# Fitting a minibinder to a DUF3383 helix and strand

A tryptophan jutted from a target helix, one of many greasy side chains on a surface that also offered a strand for backbone pairing. The target was a DUF3383 domain-containing protein from Enterobacteriaceae, and its partner an 81-residue minibinder.

Target sequence: MLCRRTFIDQVWINANLVIAYANLLTNNQSYPFNQNGYGAIQAATIDVANQALTFGAIQKGVVLDNAQIRIVNNTVGKDISATLYSEGWYLYIPTQTGAARLERQLQGAIFYWVDGGLIQSIAMSSTAIL

Starting binder: EIYGSKIKISLDGKGYSVEFTYYYEDGDDIKEERVILDASQIQELSEFSNKTFKSDDDNADDKIEDKYEELVEESKKKLSQ

The predicted pose of the binder on its target:
Amino acid sequence: MLCRRTFIDQVWINANLVIAYANLLTNNQSYPFNQNGYGAIQAATIDVANQALTFGAIQKGVVLDNAQIRIVNNTVGKDISATLYSEGWYLYIPTQTGAARLERQLQGAIFYWVDGGLIQSIAMSSTAIL
Amino acid sequence: EIYGSKIKISLDGKGYSVEFTYYYEDGDDIKEERVILDASQIQELSEFSNKTFKSDDDNADDKIEDKYEELVEESKKKLSQ
């Protein structure tokens, strides 16, 4: 089992990320699959992440394990360790493939965050047009 | 190893629902729990969590966990009807 505090933080972050993204989807039923649409998802995530930083669910300035960094960097396809150290979180949105674009679904997005020296992740998808 | 959760948001004509998948360790095993909550339950969880953290309650973690478990049990009853 994850640490109890980590589980509670996940519950909070999950619920608030869902609300932020649902507000996006409800207020704009068609987002372009381009940088503007991805930018809106990023902006909605920032508010949740800042709140999590405020009450300590996410921490900045934590030295991270090289094995975890390697796993994350391999997934993202570039080195995000400096961002995780300086910001405490990172939102990865991969380029959507042909199938996801045709169905206008977000696939493969991952929110990474640092909690007590460990990198945590939330994998996200939607069946709605973004 | 990196552990986490998954969020799958499903929209319909009347709202949305979310499937959460949580991973946790049980001894040497990695266990998985899948939970489905609807929009009203997600909103209730968020509002309760925010209010509880702001109150500086020493028991905030317990209260948030209890609320989460309450909503999960409600969802299981709906799905089993």
């Amino acid at each position: 089992m994850l640490c109890r505090r980590t589980f509670i933080d996940q519950v909070w972050i999950n619920a608030n990320l869902v609300i932020a993204y649902a507000n996006l989807l409800t207020n704009n039923q068609s987002y372009p699959f381009n940088q503007n649409g991805y930018g809106a998802i990023q902006a909605a995530t920032i508010d949740v992440a800042n709140q999590a930083l405020t009450f300590g669910a996410i921490q900045k300035g934590v030295v991270l394990d090289n094995a975890q960094i390697r796993i994350v960097n391999n997934t993202v396809g570039k080195d995000i360790s400096a961002t995780l150290y300086s910001e405490g979180w990172y939102l990865y949105i991969p380029t959507q493939t042909g199938a996801a674009r045709l169905e206008r679904q977000l696939q493969g997005a991952i929110f990474y965050w640092v909690d007590g020296g460990l990198i945590q992740s939330i994998a996200m998808s939607s069946t709605a047009i973004l | 190893e990196i552990y986490g959760s998954k969020i799958k948001i499903s929209l319909d004509g009347k709202g949305y629902s979310v499937e959460f998948t949580y991973y946790y360790e049980d001894g040497d095993d990695i266990k998985e729990e899948r939970v489905i909550l609807d929009a009203s339950q997600i909103q209730e969880l968020s509002e309760f969590s925010n209010k509880t953290f702001k109150s500086d309650d020493d028991n905030a973690d317990d209260k948030i966990e209890d609320k989460y478990e309450e909503l999960v049990e409600e969802s299981k009853k709906k799905l089993s009807q």

Every structure and outcome here was computed, not measured. Each trial edited the baseline, the best design up to that point. Edited residues belong to the binder, and the residues they touched belong to the target.

## Trial 1

The edits were isoleucine 9 to glutamine and glutamate 25 to arginine. Ile9, in the first strand, made backbone hydrogen bonds with Ser125 and Thr127, while Glu25 grazed Met1 and Leu2. This variant was predicted to engage the target less strongly than the baseline.

Gln9 reached the backbone of target Val18 but lost the Thr127 bond, and Arg25 rested on Met1. Shorter strand pairing may have been the cost.

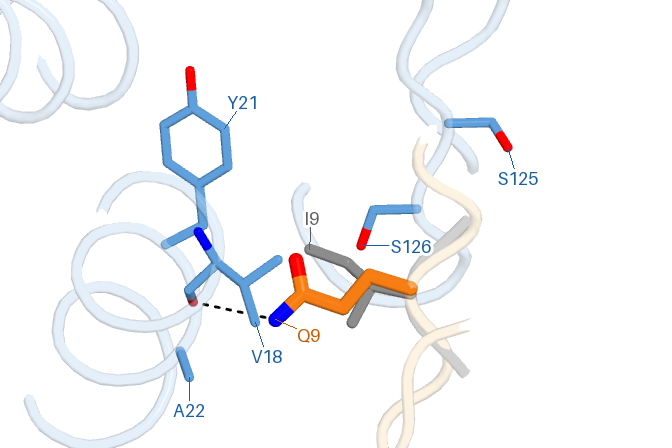
Isoleucine 9 to glutamine near target Val18, Tyr21 and Ser125, with the old side chain gray, the new one orange and target residues blue. Throughout, dashed lines are the polar contacts of just the one model drawn; only those that persist from model to model count as bonds in the text.

## Trial 2

In the first helix, leucine 45 went to tryptophan and phenylalanine 53 to methionine. Leu45 had lain against Val11 and Ala15, and Phe53 against Trp12 and Phe55. Together, the edits loosened predicted binding.

Trp45 kept both partners, but Met53 lost Phe55, and binder Ile42 left Ala15. The bulky tryptophan may have crowded the neighboring helices.

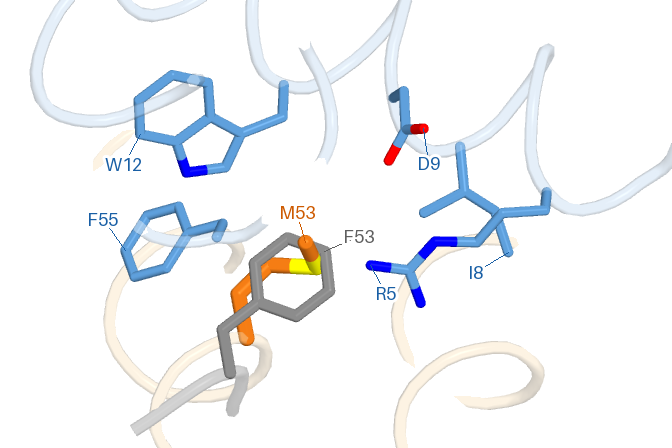
Phenylalanine 53 to methionine near target Trp12 and Phe55.

## Trial 3

Isoleucine 2 to valine was paired with phenylalanine 53 to methionine. Ile2, in the opening loop, touched Gln68, Ile71, Ile119 and Gln120, and Phe53 met Trp12 and Phe55. The modelled binder held on about as tightly as the baseline.

Val2 kept only the glutamines, while Met53 retained both aromatic partners. That cast suspicion on tryptophan in the previous trial.

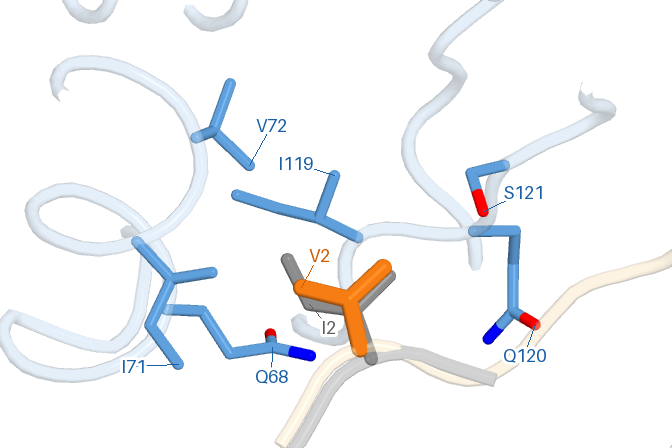
Isoleucine 2 to valine near target Gln68, Ile119 and Gln120.

## Trial 4

Next came serine 10 to phenylalanine and serine 46 to alanine. Ser10 brushed Thr127, and Ser46 hydrogen-bonded to Asn16. Carrying both, the design was predicted to be a stronger binder, and it became the baseline.

Phe10 covered Thr127 and Ile129, and binder Leu11 gained backbone bonds to both. Ala46 made only light contact, but binder Asn50 picked up Asn16. Longer strand pairing was a plausible cause, though neither edit was tested alone.

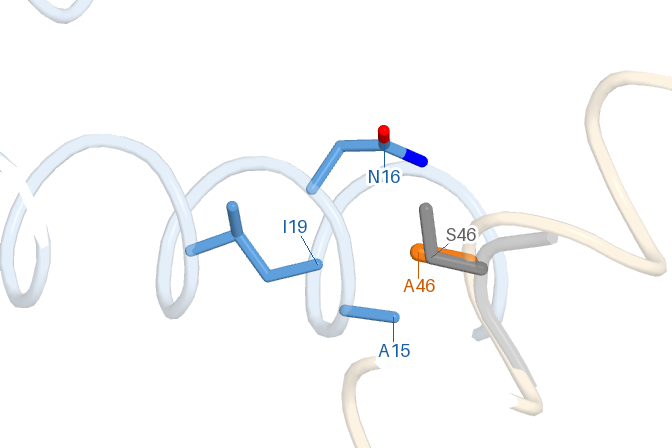
Serine 46 to alanine near target Ala15, Asn16 and Ile19.

## Trial 5

The binder's valine 18 went to alanine, along with threonine 52 to alanine. The valine, in the second strand, faced the target's own Val18, while Thr52 had no lasting contact. The pair was expected to raise affinity and was carried forward.

Ala18 still touched that valine, and Ala52 stayed clear of the target. Binder Lys6 gained Ala123, while a few contacts near the binder's N-terminus vanished. None of this clearly explained the gain.

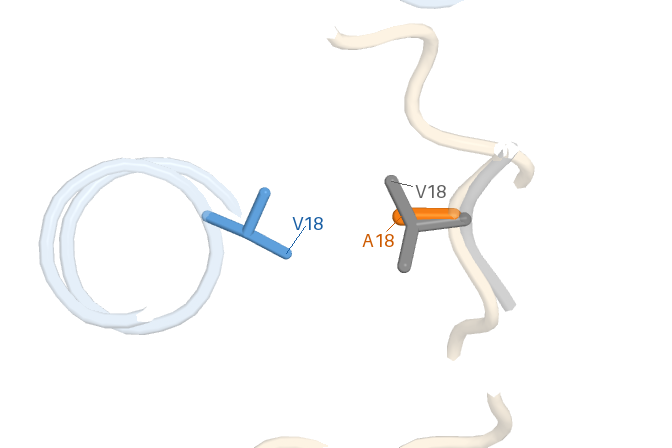
Binder valine 18 to alanine opposite target Val18.

## Trial 6

This trial changed lysine 8 to leucine and isoleucine 42 to lysine. Lys8 skimmed Ser125, and Ile42 nestled against target Ala15, Val18 and Ile19. The variant engaged the target far less strongly in the prediction.

The binder shifted, with Leu8 meeting Gln105 and Gln107 and Lys42 keeping only target Val18. Binder Ser5 lost its backbone pairing. A charge on that hydrophobic patch probably contributed.

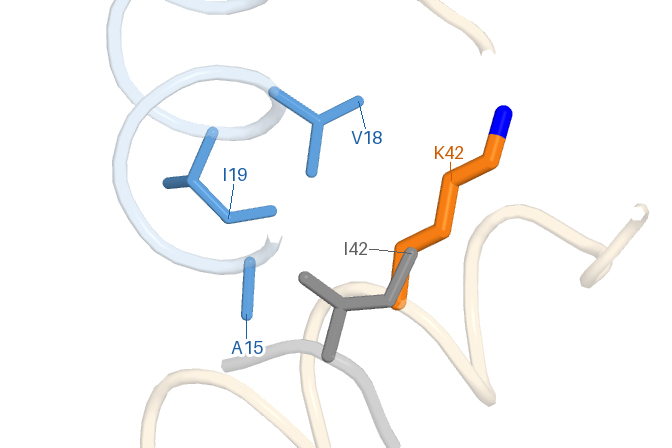
Isoleucine 42 to lysine near target Ala15, Val18 and Ile19.

## Trial 7

The opening loop received glutamate 1 to aspartate and tyrosine 3 to leucine. Glu1 had glancing contact with Gln68 and Ile71, and Tyr3 with Met1, Gln120 and Ser121. These edits preserved predicted binding, and the baseline stayed.

Both replacements also just grazed the target, suggesting that little depended on either position.

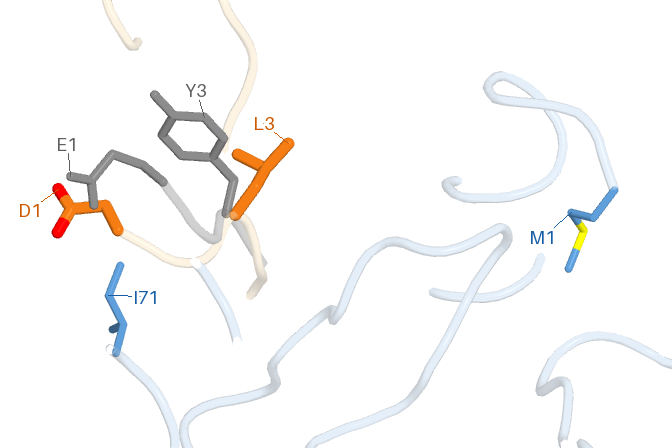
Tyrosine 3 to leucine and glutamate 1 to aspartate, with target Met1 and Ile71.

## Trial 8

Leucine 11 to serine came with phenylalanine 20 to leucine. Leu11 touched Leu25 and paired with Thr127 and Ile129, while Phe20 covered target Asn14 and Val18. Afterward, the modelled binder gripped less tightly.

Ser11 kept the backbone bonds but lost Leu25, and Leu20 hardly reached its partners. Both edits removed hydrophobic packing, so either could have been responsible.

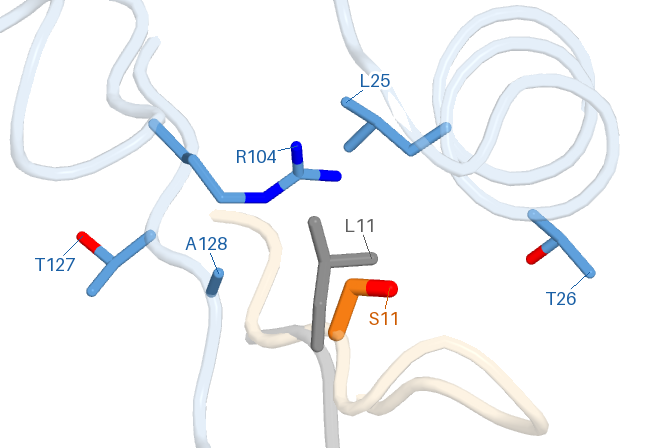
Leucine 11 to serine near target Leu25 and Thr127.

## Trial 9

The edits were leucine 11 to isoleucine and isoleucine 42 to valine. Leu11 leaned on Leu25, and Ile42 on target Ala15, Val18 and Ile19. The result was predicted to bind no differently from the baseline, which remained.

Ile11 kept its pairing and added Thr26, and Val42 held all three partners. Similar greasy side chains apparently sufficed.

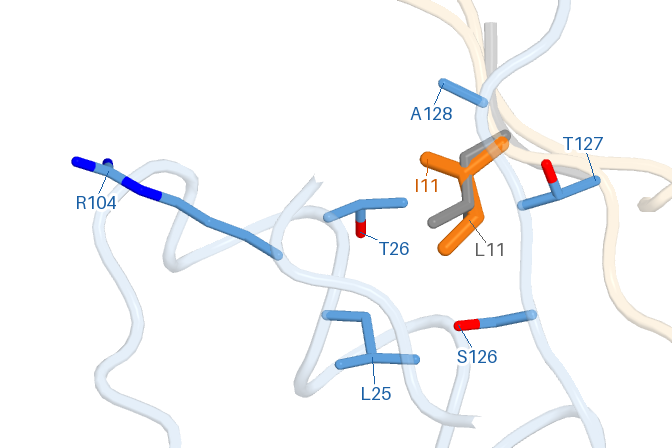
Leucine 11 to isoleucine near target Leu25, Thr26 and Thr127.

## Trial 10

Isoleucine 2 went to phenylalanine and isoleucine 64 to proline. Ile2 touched Gln68 and Ile119, while Ile64, in the second helix, met Ile8. The combination was expected to lower affinity sharply.

Phe2 made only faint contacts, Pro64 left the target, and binder Asp61 lost Ile8 and its salt bridge to Arg5. Proline lacks the backbone hydrogen that a helix needs, making it the likelier cause.

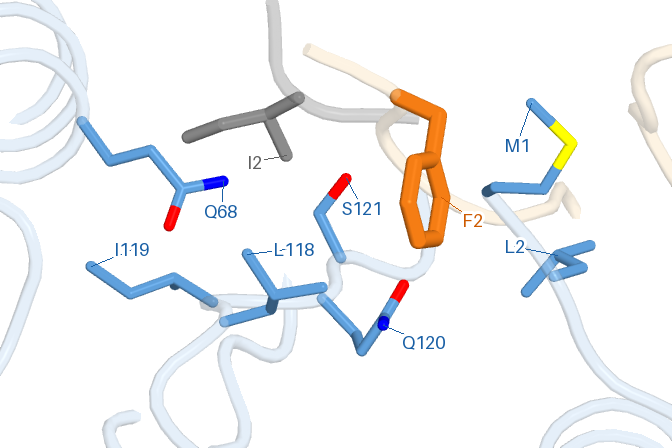
Isoleucine 2 to phenylalanine near target Gln68, Leu118 and Ile119.

## Trial 11

Phenylalanine 10 to tyrosine accompanied glutamine 43 to glutamate. Phe10 lay over Thr127 and Ile129, and Gln43 against Ile19. This variant was computed to engage the target about as strongly as the baseline.

Both replacements kept those contacts, presumably because their shapes hardly changed.

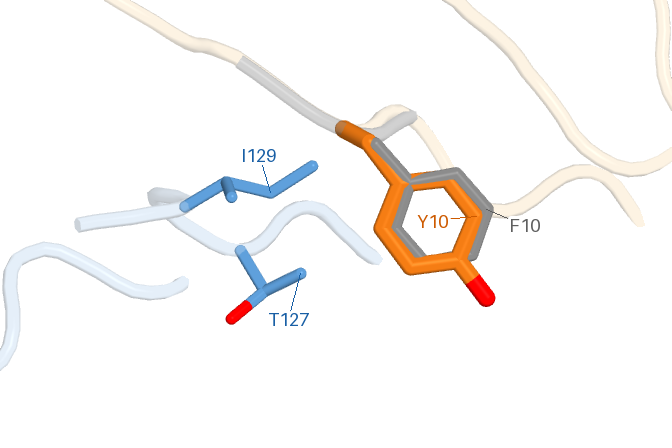
Phenylalanine 10 to tyrosine beside target Thr127 and Ile129.

## Trial 12

The first strand took serine 5 to leucine and isoleucine 7 to aspartate. Ser5 hydrogen-bonded to Asn14 and paired with Ser121 and Ala123. Ile7 paired with Ala123 and Ser125 and sat among target Asn14, Val18, Ile122 and Met124. The edits greatly loosened predicted binding.

The binder moved, and Leu5 kept just a bond to Ser121. Asp7 hydrogen-bonded to Gln10 and Asn14 but lost target Val18, Met124 and Ser125. Swapping the polar and greasy positions probably disrupted the strand's alignment.

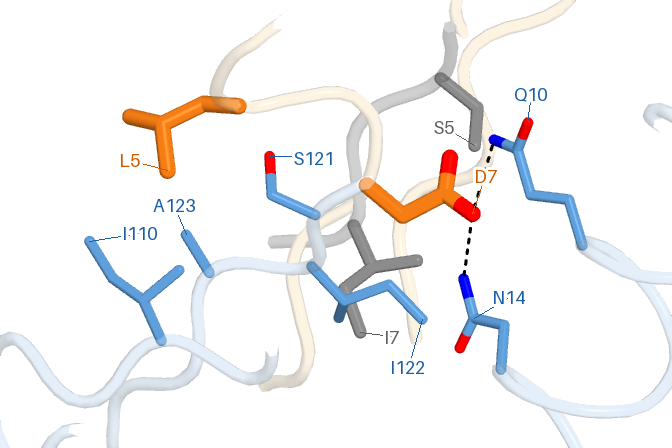
Isoleucine 7 to aspartate and serine 5 to leucine near target Gln10, Asn14 and Ile122, with the old binder laid onto the new pose.

## Trial 13

Here glycine 13 went to alanine and aspartate 62 to arginine. Gly13 sat in a loop without a stable target contact, and Asp62 formed a salt bridge with Arg4. The modelled binder held about as tightly as before.

Ala13 stayed away, and Arg62 lay against Arg4 despite their like charges. That salt bridge seemed dispensable.

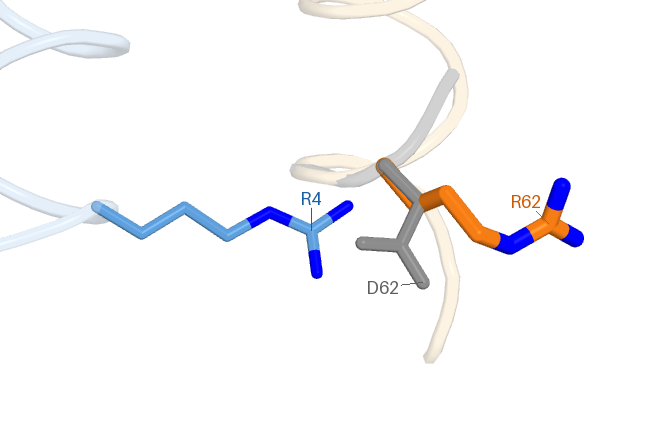
Aspartate 62 to arginine beside target Arg4.

## Trial 14

Leucine 11 to isoleucine was combined with leucine 45 to phenylalanine. Leu11 contacted Leu25, and Leu45 contacted Val11 and Ala15. Carrying both, the binder was predicted to match the baseline.

Ile11 again added Thr26, and Phe45 kept both partners. Position 45 apparently had room for a ring smaller than tryptophan's.

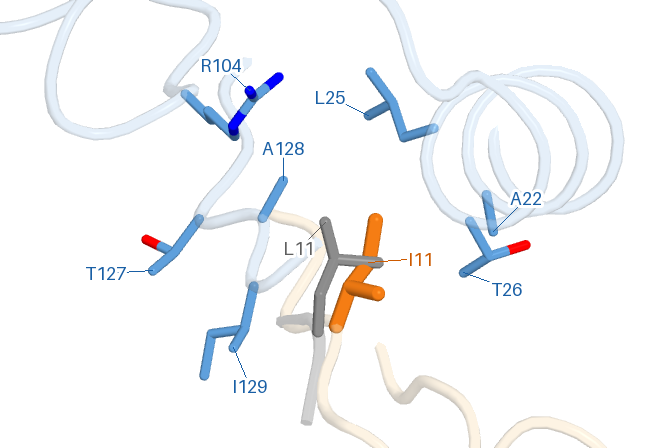
Leucine 11 to isoleucine near target Ala22, Leu25 and Thr26.

## Trial 15

The edits were phenylalanine 10 to histidine and aspartate 61 to phenylalanine. Phe10 covered Thr127 and Ile129, while Asp61 bridged to Arg5 and touched Ile8. They were expected to leave affinity intact.

His10 only brushed Thr127, and Phe61 rested on Arg5 and Ile8. Either the lost contacts mattered little or the new packing offset them.

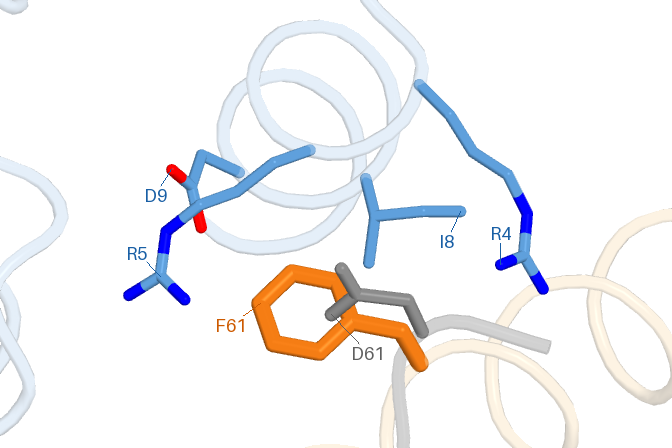
Aspartate 61 to phenylalanine near target Arg5 and Ile8.

## Trial 16

Leucine 11 went to valine and tyrosine 68 to glutamate. Leu11 touched Leu25 and paired with Thr127 and Ile129. Tyr68, in the second helix, covered Phe7 and Val11. Predicted engagement fell far below the baseline's.

The new valine touched Leu25 and Thr26 but lost its backbone bonds, and Glu68 scarcely reached Phe7. Binder Tyr22 also lost its hydrogen bond to Asn14. Replacing a ring with a charge on a greasy surface probably hurt, though the frayed strand could have mattered too.

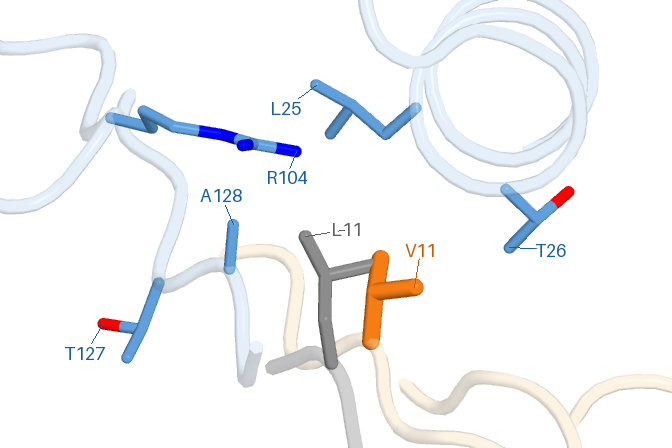
Leucine 11 to valine near target Leu25, Thr26 and Thr127.

## What the target favored

The best design came from trial 5. It carried Phe10, Ala18, Ala46 and Ala52, and was predicted to bind far better than the start, with a confidently modelled interface.

Final binder: EIYGSKIKIFLDGKGYSAEFTYYYEDGDDIKEERVILDASQIQELAEFSNKAFKSDDDNADDKIEDKYEELVEESKKKLSQ

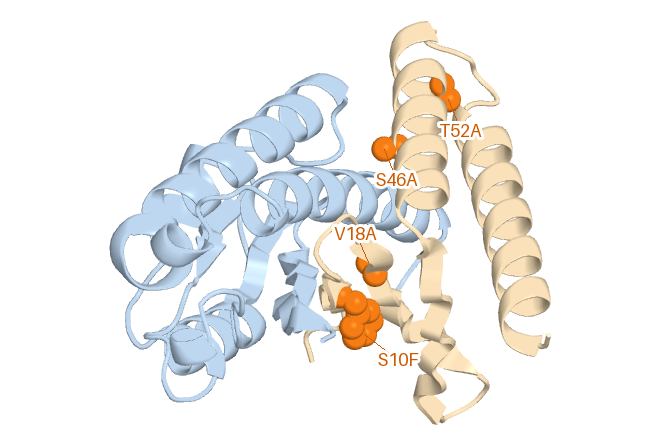
The final complex, with the target pale blue, the binder pale orange and side chains that differ from the start as orange spheres.

The predictions favored a binder strand paired with the target from Ser121 to Ile129, with a small polar residue at binder position 5, isoleucines at 7 and 9, and leucine or isoleucine at 11. Phenylalanine or tyrosine suited position 10, and histidine was tolerated.

Along the target helix, they favored hydrophobic cover from the binder: aromatics at 20 and 68, isoleucine or valine at 42, leucine or phenylalanine at 45, and phenylalanine or methionine at 53, against the target's Trp12. Binder positions 1 and 3 and the salt bridges at 61 and 62 looked negotiable.

Since edits came in pairs, individual blame remained an inference. Still, the predictions argued against tryptophan at binder position 45, and most strongly against proline at 64 and charges at the hydrophobic positions 7, 42 and 68.